Student: The target is a bacterial PemK/MazF family toxin from a type II toxin-antitoxin system: MKTGDIILIPFPFAEYTNRKVRPSVLVCLTKDKYKDLVVSAISSVVPDRLNENEILIRPDKTNNLRTESVIKVDRIVPVKAEDVIANIGELNKDDLAKFKRKFKNLIDE

The starting nanobody is: EVQLVESGGGLVQPGGSLRLSCAASGFTLSNYWISWVRQAPGKGLEWIGRIQVLGITYYNPSLKSLVTISRDNSKNTLYLQMNSLRAEDTATYYCARQGYNEGGYLRNYFDYWGQGTTVTVSS

In silico complex, binder last:
Amino acid sequence: MKTGDIILIPFPFAEYTNRKVRPSVLVCLTKDKYKDLVVSAISSVVPDRLNENEILIRPDKTNNLRTESVIKVDRIVPVKAEDVIANIGELNKDDLAKFKRKFKNLIDE
Amino acid sequence: EVQLVESGGGLVQPGGSLRLSCAASGFTLSNYWISWVRQAPGKGLEWIGRIQVLGITYYNPSLKSLVTISRDNSKNTLYLQMNSLRAEDTATYYCARQGYNEGGYLRNYFDYWGQGTTVTVSS
């Protein structure tokens, strides 16, 4: 697993018994013995206007997404490694570069 | 292209054992949760268990003592070991890959299935 991988995770909702599967972008693994995941959420709800922490991504052969989606760069979620449902692909080169830049910018403001 | 191919089914006597195989191609098996599912003649689908990305297994509680799921990553192959077989274990056995659909729940969505292999438990 590496930065930019597309990871299927259980999505926590207010109703804990009804978990859904959502894609996410891998940011990094924790450097402890657990090697848990830090991810940014992906949503299929595409807003009329993207904010500066949102990236529009389209399904392609490398990411294997099912629908046009939005990376919510600032929706950062820790995920236990045991909860990884799948690694379905990775961001293409251009989307990965955008992701890295916008993620870094979160702390410069 | 993603494919799953089950094999190893056949006729077995009650009390016997059988090991089923599921060969995967077009994807890396260990990157996905993979389940075994069965369907007895005239019945609905019954989930047997799954193997997760890290190799942890979970089983249907009613079958837990009778089955063991394993995989061989070097052969990209999943196994179902069944022991102490009974007539009610007669079914078609499938392997299925966990996928997603937007709005879909974890337990109910498999995106690729094998063709199945038939097990008959009879005297």
């Amino acid at each position: 697993m590496k930065t930019g991988d597309i990871i299927l995770i259980p999505f926590p909702f207010a109703e804990y018994t009804n978990r859904k599967v959502r894609p996410s972008v891998l940011v990094c693994l924790t450097k402890d013995k657990y090697k848990d995941l830090v991810v940014s959420a992906i949503s299929s709800v595409v807003p009329d206007r993207l904010n500066e922490n949102e990236i529009l991504i389209r399904p392609d052969k490398t990411n294997n997404l099912r629908t046009e989606s939005v990376i919510k760069v600032d929706r950062i979620v820790p995920v236990k490694a045991e909860d990884v449902i799948a690694n379905i692909g990775e961001l293409n080169k251009d989307d990965l570069a955008k992701f890295k830049r916008k993620f870094k910018n979160l702390i410069d403001e | 292209e993603v494919q799953l191919v089950e094999s190893g089914g056949g006729l077995v006597q009650p009390g016997g054992s059988l090991r089923l195989s599921c060969a995967a191609s077009g994807f890396t098996l260990s990157n996905y949760w993979i389940s075994w599912v069965r369907q007895a003649p005239g019945k609905g689908l019954e989930w047997i268990g799954r193997i997760q990305v890290l190799g942890i297994t979970y089983y249907n509680p009613s079958l837990k003592s009778l089955v063991t799921i394993s995989r061989d990553n070097s052969k990209n192959t999943l196994y179902l070991q069944m022991n102490s077989l009974r007539a009610e274990d007669t079914a078609t056995y499938y392997c299925a890959r966990q996928g997603y659909n937007e709005g879909g729940y974890l337990r109910n969505y498999f995106d690729y299935w094998g063709q199945g292999t038939t097990v008959t438990v009879s005297s």

How does it sit?

Tutor: Every structure and binding verdict here comes from computation, not experiment. Numbering is sequential along each chain, not an antibody scheme. CDR1 lies along target residues 84 to 88, CDR2 meets target A81, E82 and V84, and CDR3 reaches target L8, V21, P23 and R66.

Student: What about N101D, in CDR3? Binder N101 grazes target R66.

Tutor: It is expected to hurt. No reliable pose emerges, so a nearby arginine apparently does not guarantee a useful salt bridge.

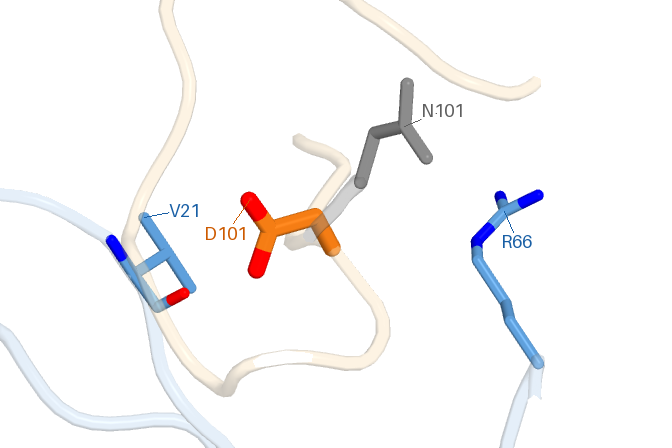
N101D is overlaid on the earlier pose near target V21 and R66, with the old side chain gray, the new orange and target residues blue. These views use one predicted model apiece and draw its polar contacts as dashes; the text follows the consensus of the predictions, so the two can differ.

Student: And N101D+E102S? Binder E102 rests on target S44 and hydrogen-bonds to it.

Tutor: This too is expected to hurt. The pose is uncertain; removing the neighboring negative charge does not rescue D101.

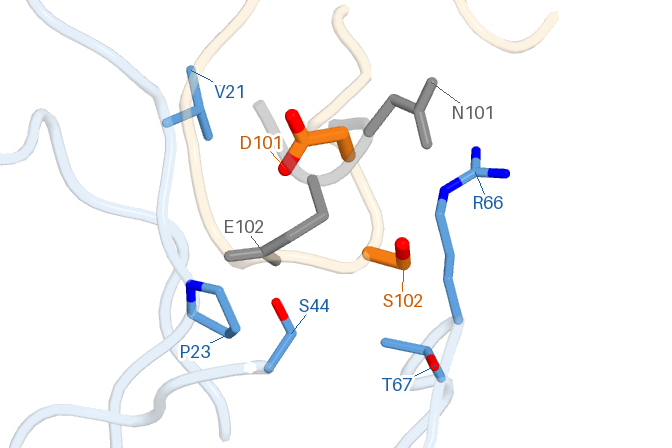
N101D+E102S is overlaid on the earlier pose near target S44 and R66.

Student: Y100D+G104Y? Binder Y100 nestles against target L8, V21, P23 and R66, hydrogen-bonding with R66, while binder G104 skims target K20 and V21.

Tutor: That is expected to hurt badly, leaving no dependable pose. Aspartate probably suits this greasy patch poorly, and the new tyrosine may crowd the loop.

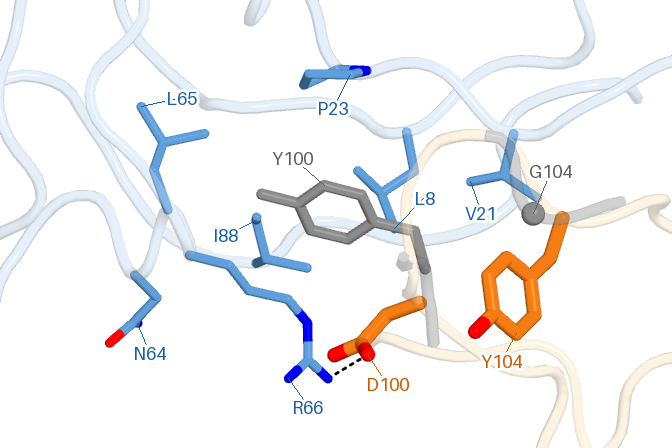
Y100D+G104Y appears with target L8, V21, P23 and R66.

Student: What about Y100N+L106W? Binder L106 leans on target V21 and I85 and shares a backbone hydrogen bond with target R19.

Tutor: The pair is expected to hurt greatly. With no settled pose, either the lost ring or tryptophan's bulk could be responsible.

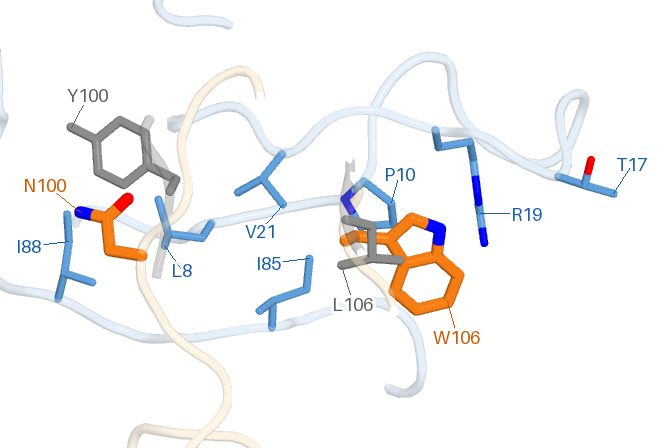
Y100N+L106W appears with target L8, R19, V21 and I85.

Student: Y58K+Y105D? Y58 in CDR2 has no lasting contact; Y105 in CDR3 lies against target N18 and K20.

Tutor: This design is expected to help and becomes the incumbent. K58 makes no steady contact, and D105 just brushes target K20. An acid may suit that lysine's neighborhood, but neither replacement is isolated.

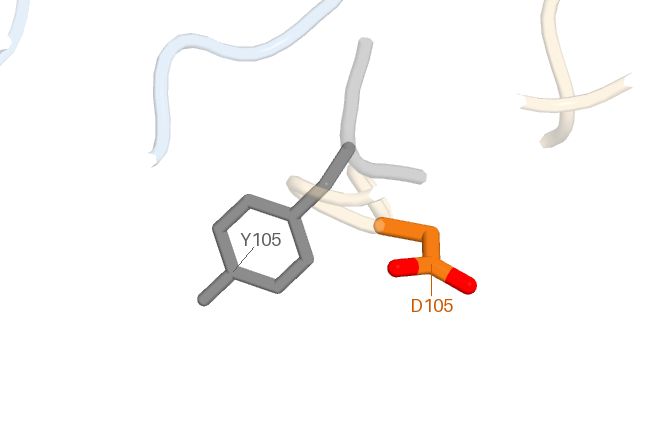
Y105D is shown with the old binder overlaid on the new pose and no target residue near enough to draw.

Student: W33L+Y100F? W33 in CDR1 covers target D83, V84 and I85, hydrogen-bonding to the backbone of the latter two. Binder Y100 sits as before.

Tutor: It is expected to hurt severely, and no trustworthy pose results. Both side chains lose a hydrogen-bonding group, so hydrophobicity alone may be insufficient.

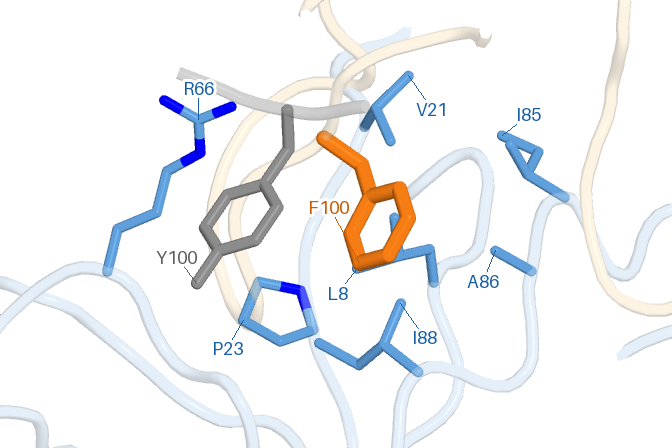
Y100F is overlaid on the earlier pose near target L8, V21, P23 and R66.

Student: L106Q alone? In the incumbent, L106 rests on target R19 and K20.

Tutor: Glutamine is expected to hurt. It settles against target I85, but binder W33 loses its backbone bond to that residue and binder Y32 leaves target I88. Despite gains elsewhere, leucine seems to seat the loops better.

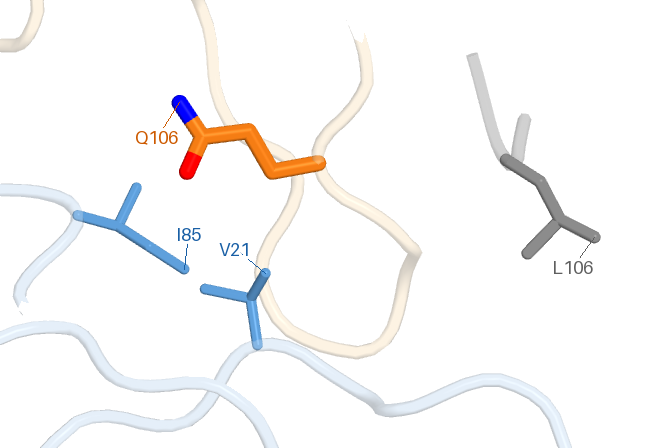
L106Q appears near target V21 and I85, with the old binder overlaid on the new pose.

Student: Q52K+V53E, in CDR2? Q52 hydrogen-bonds to the backbone of target E82, and V53 meets target V84.

Tutor: Together they are expected to hurt a great deal. The binder finds no convincing placement, perhaps because a charge replaces a nonpolar contact.

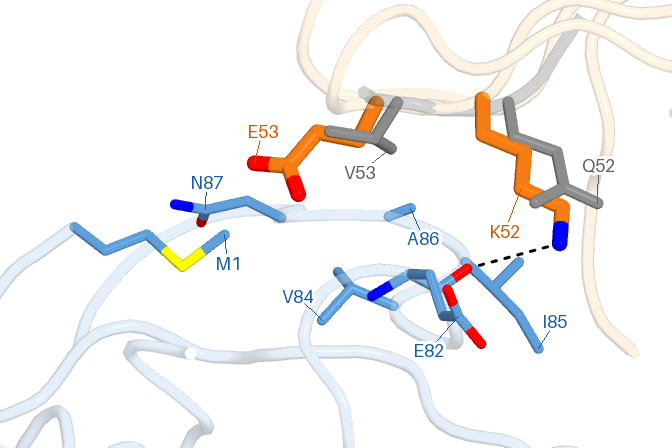
Q52K+V53E appears with target E82 and V84.

Student: L54D+D111L? Binder L54 lies on target A81 and E82, and binder D111 forms a salt bridge with target R66.

Tutor: This is expected to hurt sharply, with the pose unresolved. Putting an acid beside target E82 and removing the salt bridge are both plausible causes.

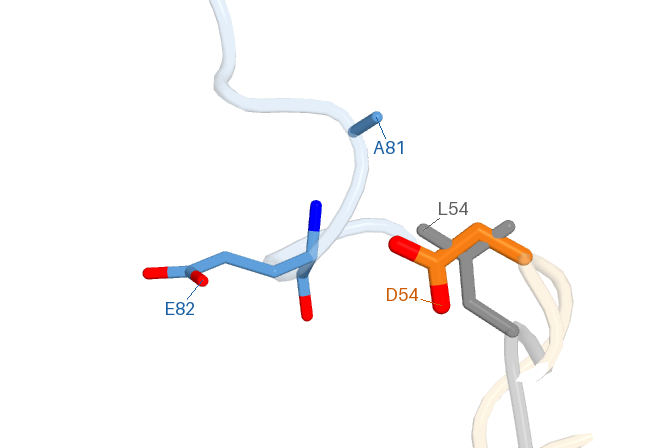
L54D appears with target A81 and E82.

Student: W33L+E102V? Binder W33 spans target D83 to I85, while binder E102 bonds to target S44 and touches T67.

Tutor: The combination is expected to hurt. The pose shifts: V102 reaches target L8, but L33 only skims target V84 and I85. Leucine may be too small to stand in for tryptophan.

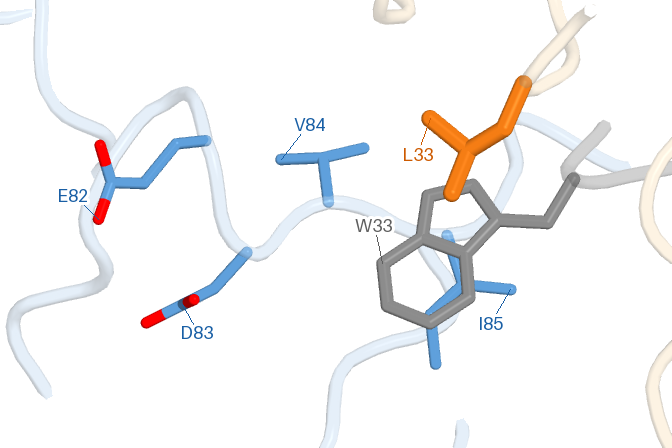
W33L appears with target D83, V84 and I85.

Student: I56T? This CDR2 isoleucine only grazes target E82.

Tutor: Threonine is expected to help, giving a new incumbent. It has no persistent target contact, so the contacts do not explain the gain.

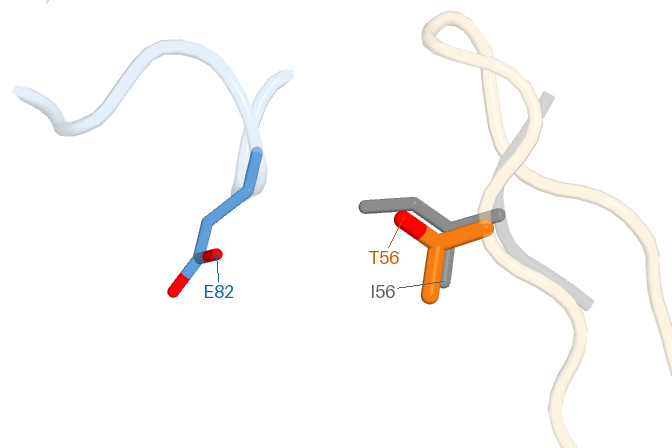
I56T appears with target E82.

Student: V53T+E102S? Binder V53 sits on target V84; binder E102 now touches target S44 and bonds through its backbone to target R22.

Tutor: That design is expected to hurt. T53 keeps the contact and adds a hydrogen bond to target V84's backbone, but binder L106 loses its hold on target R19 and I85, which may outweigh the new bond.

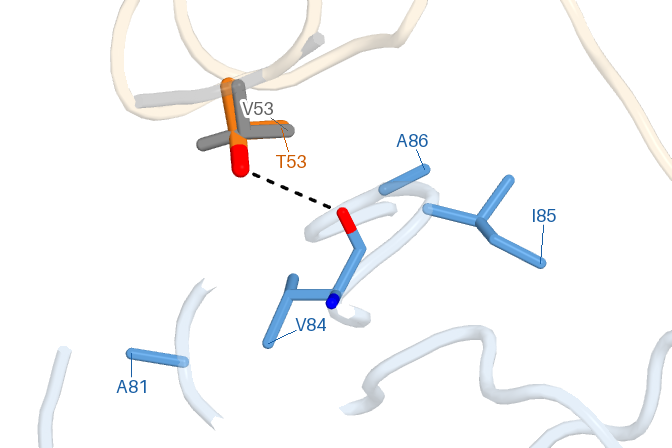
V53T appears with target A81, V84, I85 and A86.

Student: Y32L+Y100Q? Y32 in CDR1 lies against target A86 and I88, and binder Y100 still occupies its patch beside target R66.

Tutor: These replacements are expected to hurt heavily. No clear pose forms, possibly because both broad aromatic surfaces are gone.

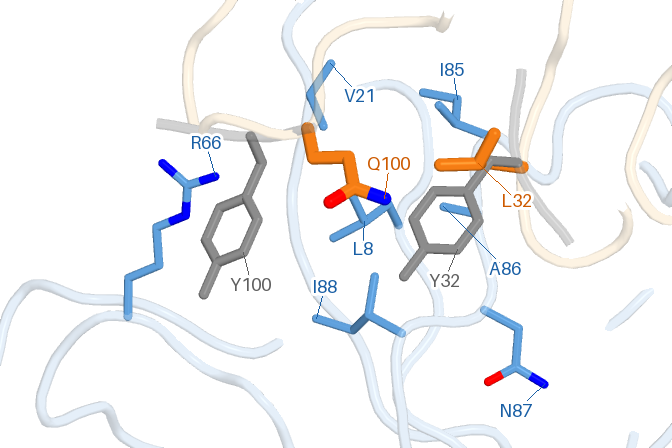
Y32L+Y100Q appears with target L8, R66, A86 and I88.

Student: Y100T+E102N, starting from that same Y100 patch and E102's contacts with target R22 and S44?

Tutor: It is expected to hurt considerably. N102 bonds to target R22 and touches P23, but T100 keeps only target L8. Threonine is probably too short to span the patch.

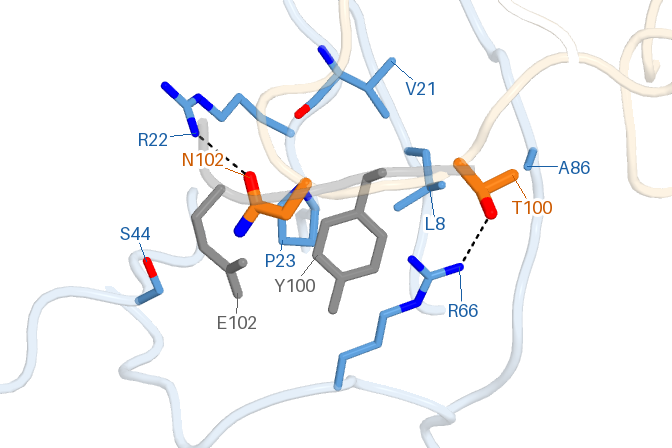
Y100T+E102N appears with target L8, R22, P23 and R66.

Student: What about E102S by itself, from those same contacts?

Tutor: It is expected to make little difference, and the incumbent stays. S102 hardly reaches target S44, and binder L106 loses its bond to target R19. Glutamate looks dispensable, which points to V53T as the liability in the earlier pair.

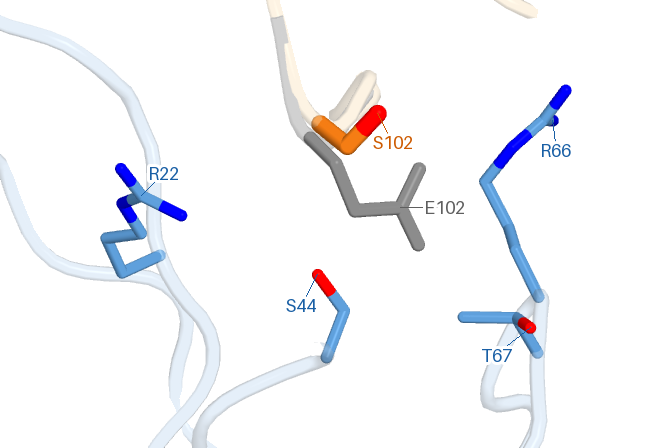
E102S appears with target R22, S44, R66 and T67.

Student: Y32S+G99Y? Binder Y32 covers target A86 and I88, while binder G99 lightly touches target L8 and V21.

Tutor: This is expected to hurt substantially. S32 merely grazes target I85, Y99 finds no steady partner, and binder W33 loses its backbone bond to target I85. The added ring apparently cannot replace the lost one.

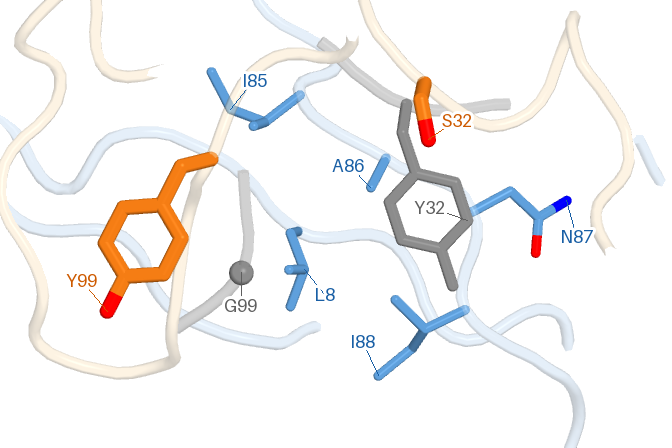
Y32S+G99Y appears with target L8, I85, A86 and I88.

Student: Q98H+N101D? Binder Q98 rests on target I85, and binder N101 brushes target V21, R22 and R66.

Tutor: The pair is expected to help and joins the incumbent. H98 only skims target I85 and D101 target V21, so the contacts offer no explanation. N101D alone is unfavorable in the starting design; H98 or the intervening replacements may change its effect.

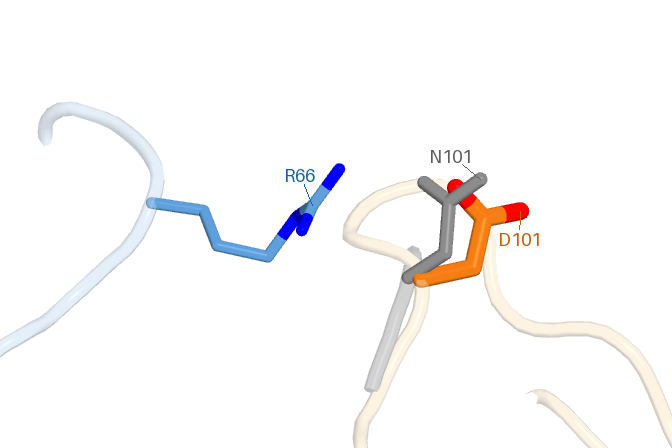
N101D appears with target R66.

Student: Which design is best overall?

Tutor: The one carrying I56T+Y58K+Q98H+N101D+Y105D, predicted to be far better than the start, with a confidently modelled interface: EVQLVESGGGLVQPGGSLRLSCAASGFTLSNYWISWVRQAPGKGLEWIGRIQVLGTTKYNPSLKSLVTISRDNSKNTLYLQMNSLRAEDTATYYCARHGYDEGGDLRNYFDYWGQGTTVTVSS

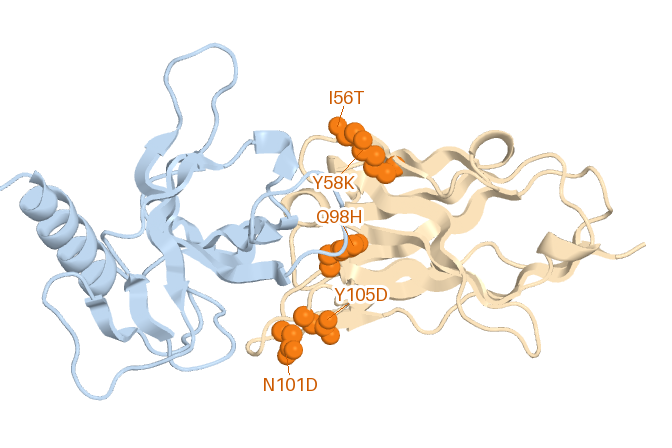
The final complex shows the target in pale blue, the binder in pale orange and the changed side chains as orange spheres.

Student: So what does this target want?

Tutor: The predictions favor keeping two anchors. In CDR1, N31 and W33 make backbone hydrogen bonds with target N87 and I85, while the aromatic Y32 and W33 cover target V84, I85, A86 and I88. In CDR3, Y100 supplies a ring for target L8, V21, P23 and L65, plus hydrogen bonds with target R66. Nonpolar binder V53 and L54 add support at target V84 and A81, and leucine is preferred to glutamine at binder 106, whose backbone bonds to target R19.

They disfavor shrinking those aromatics or putting acids at binder 53 and 54. Every design replacing Y100 fares much worse, even with phenylalanine, though all these warnings rest on paired replacements. The predicted gains come from polar or charged residues around the anchors, with the anchors themselves left intact.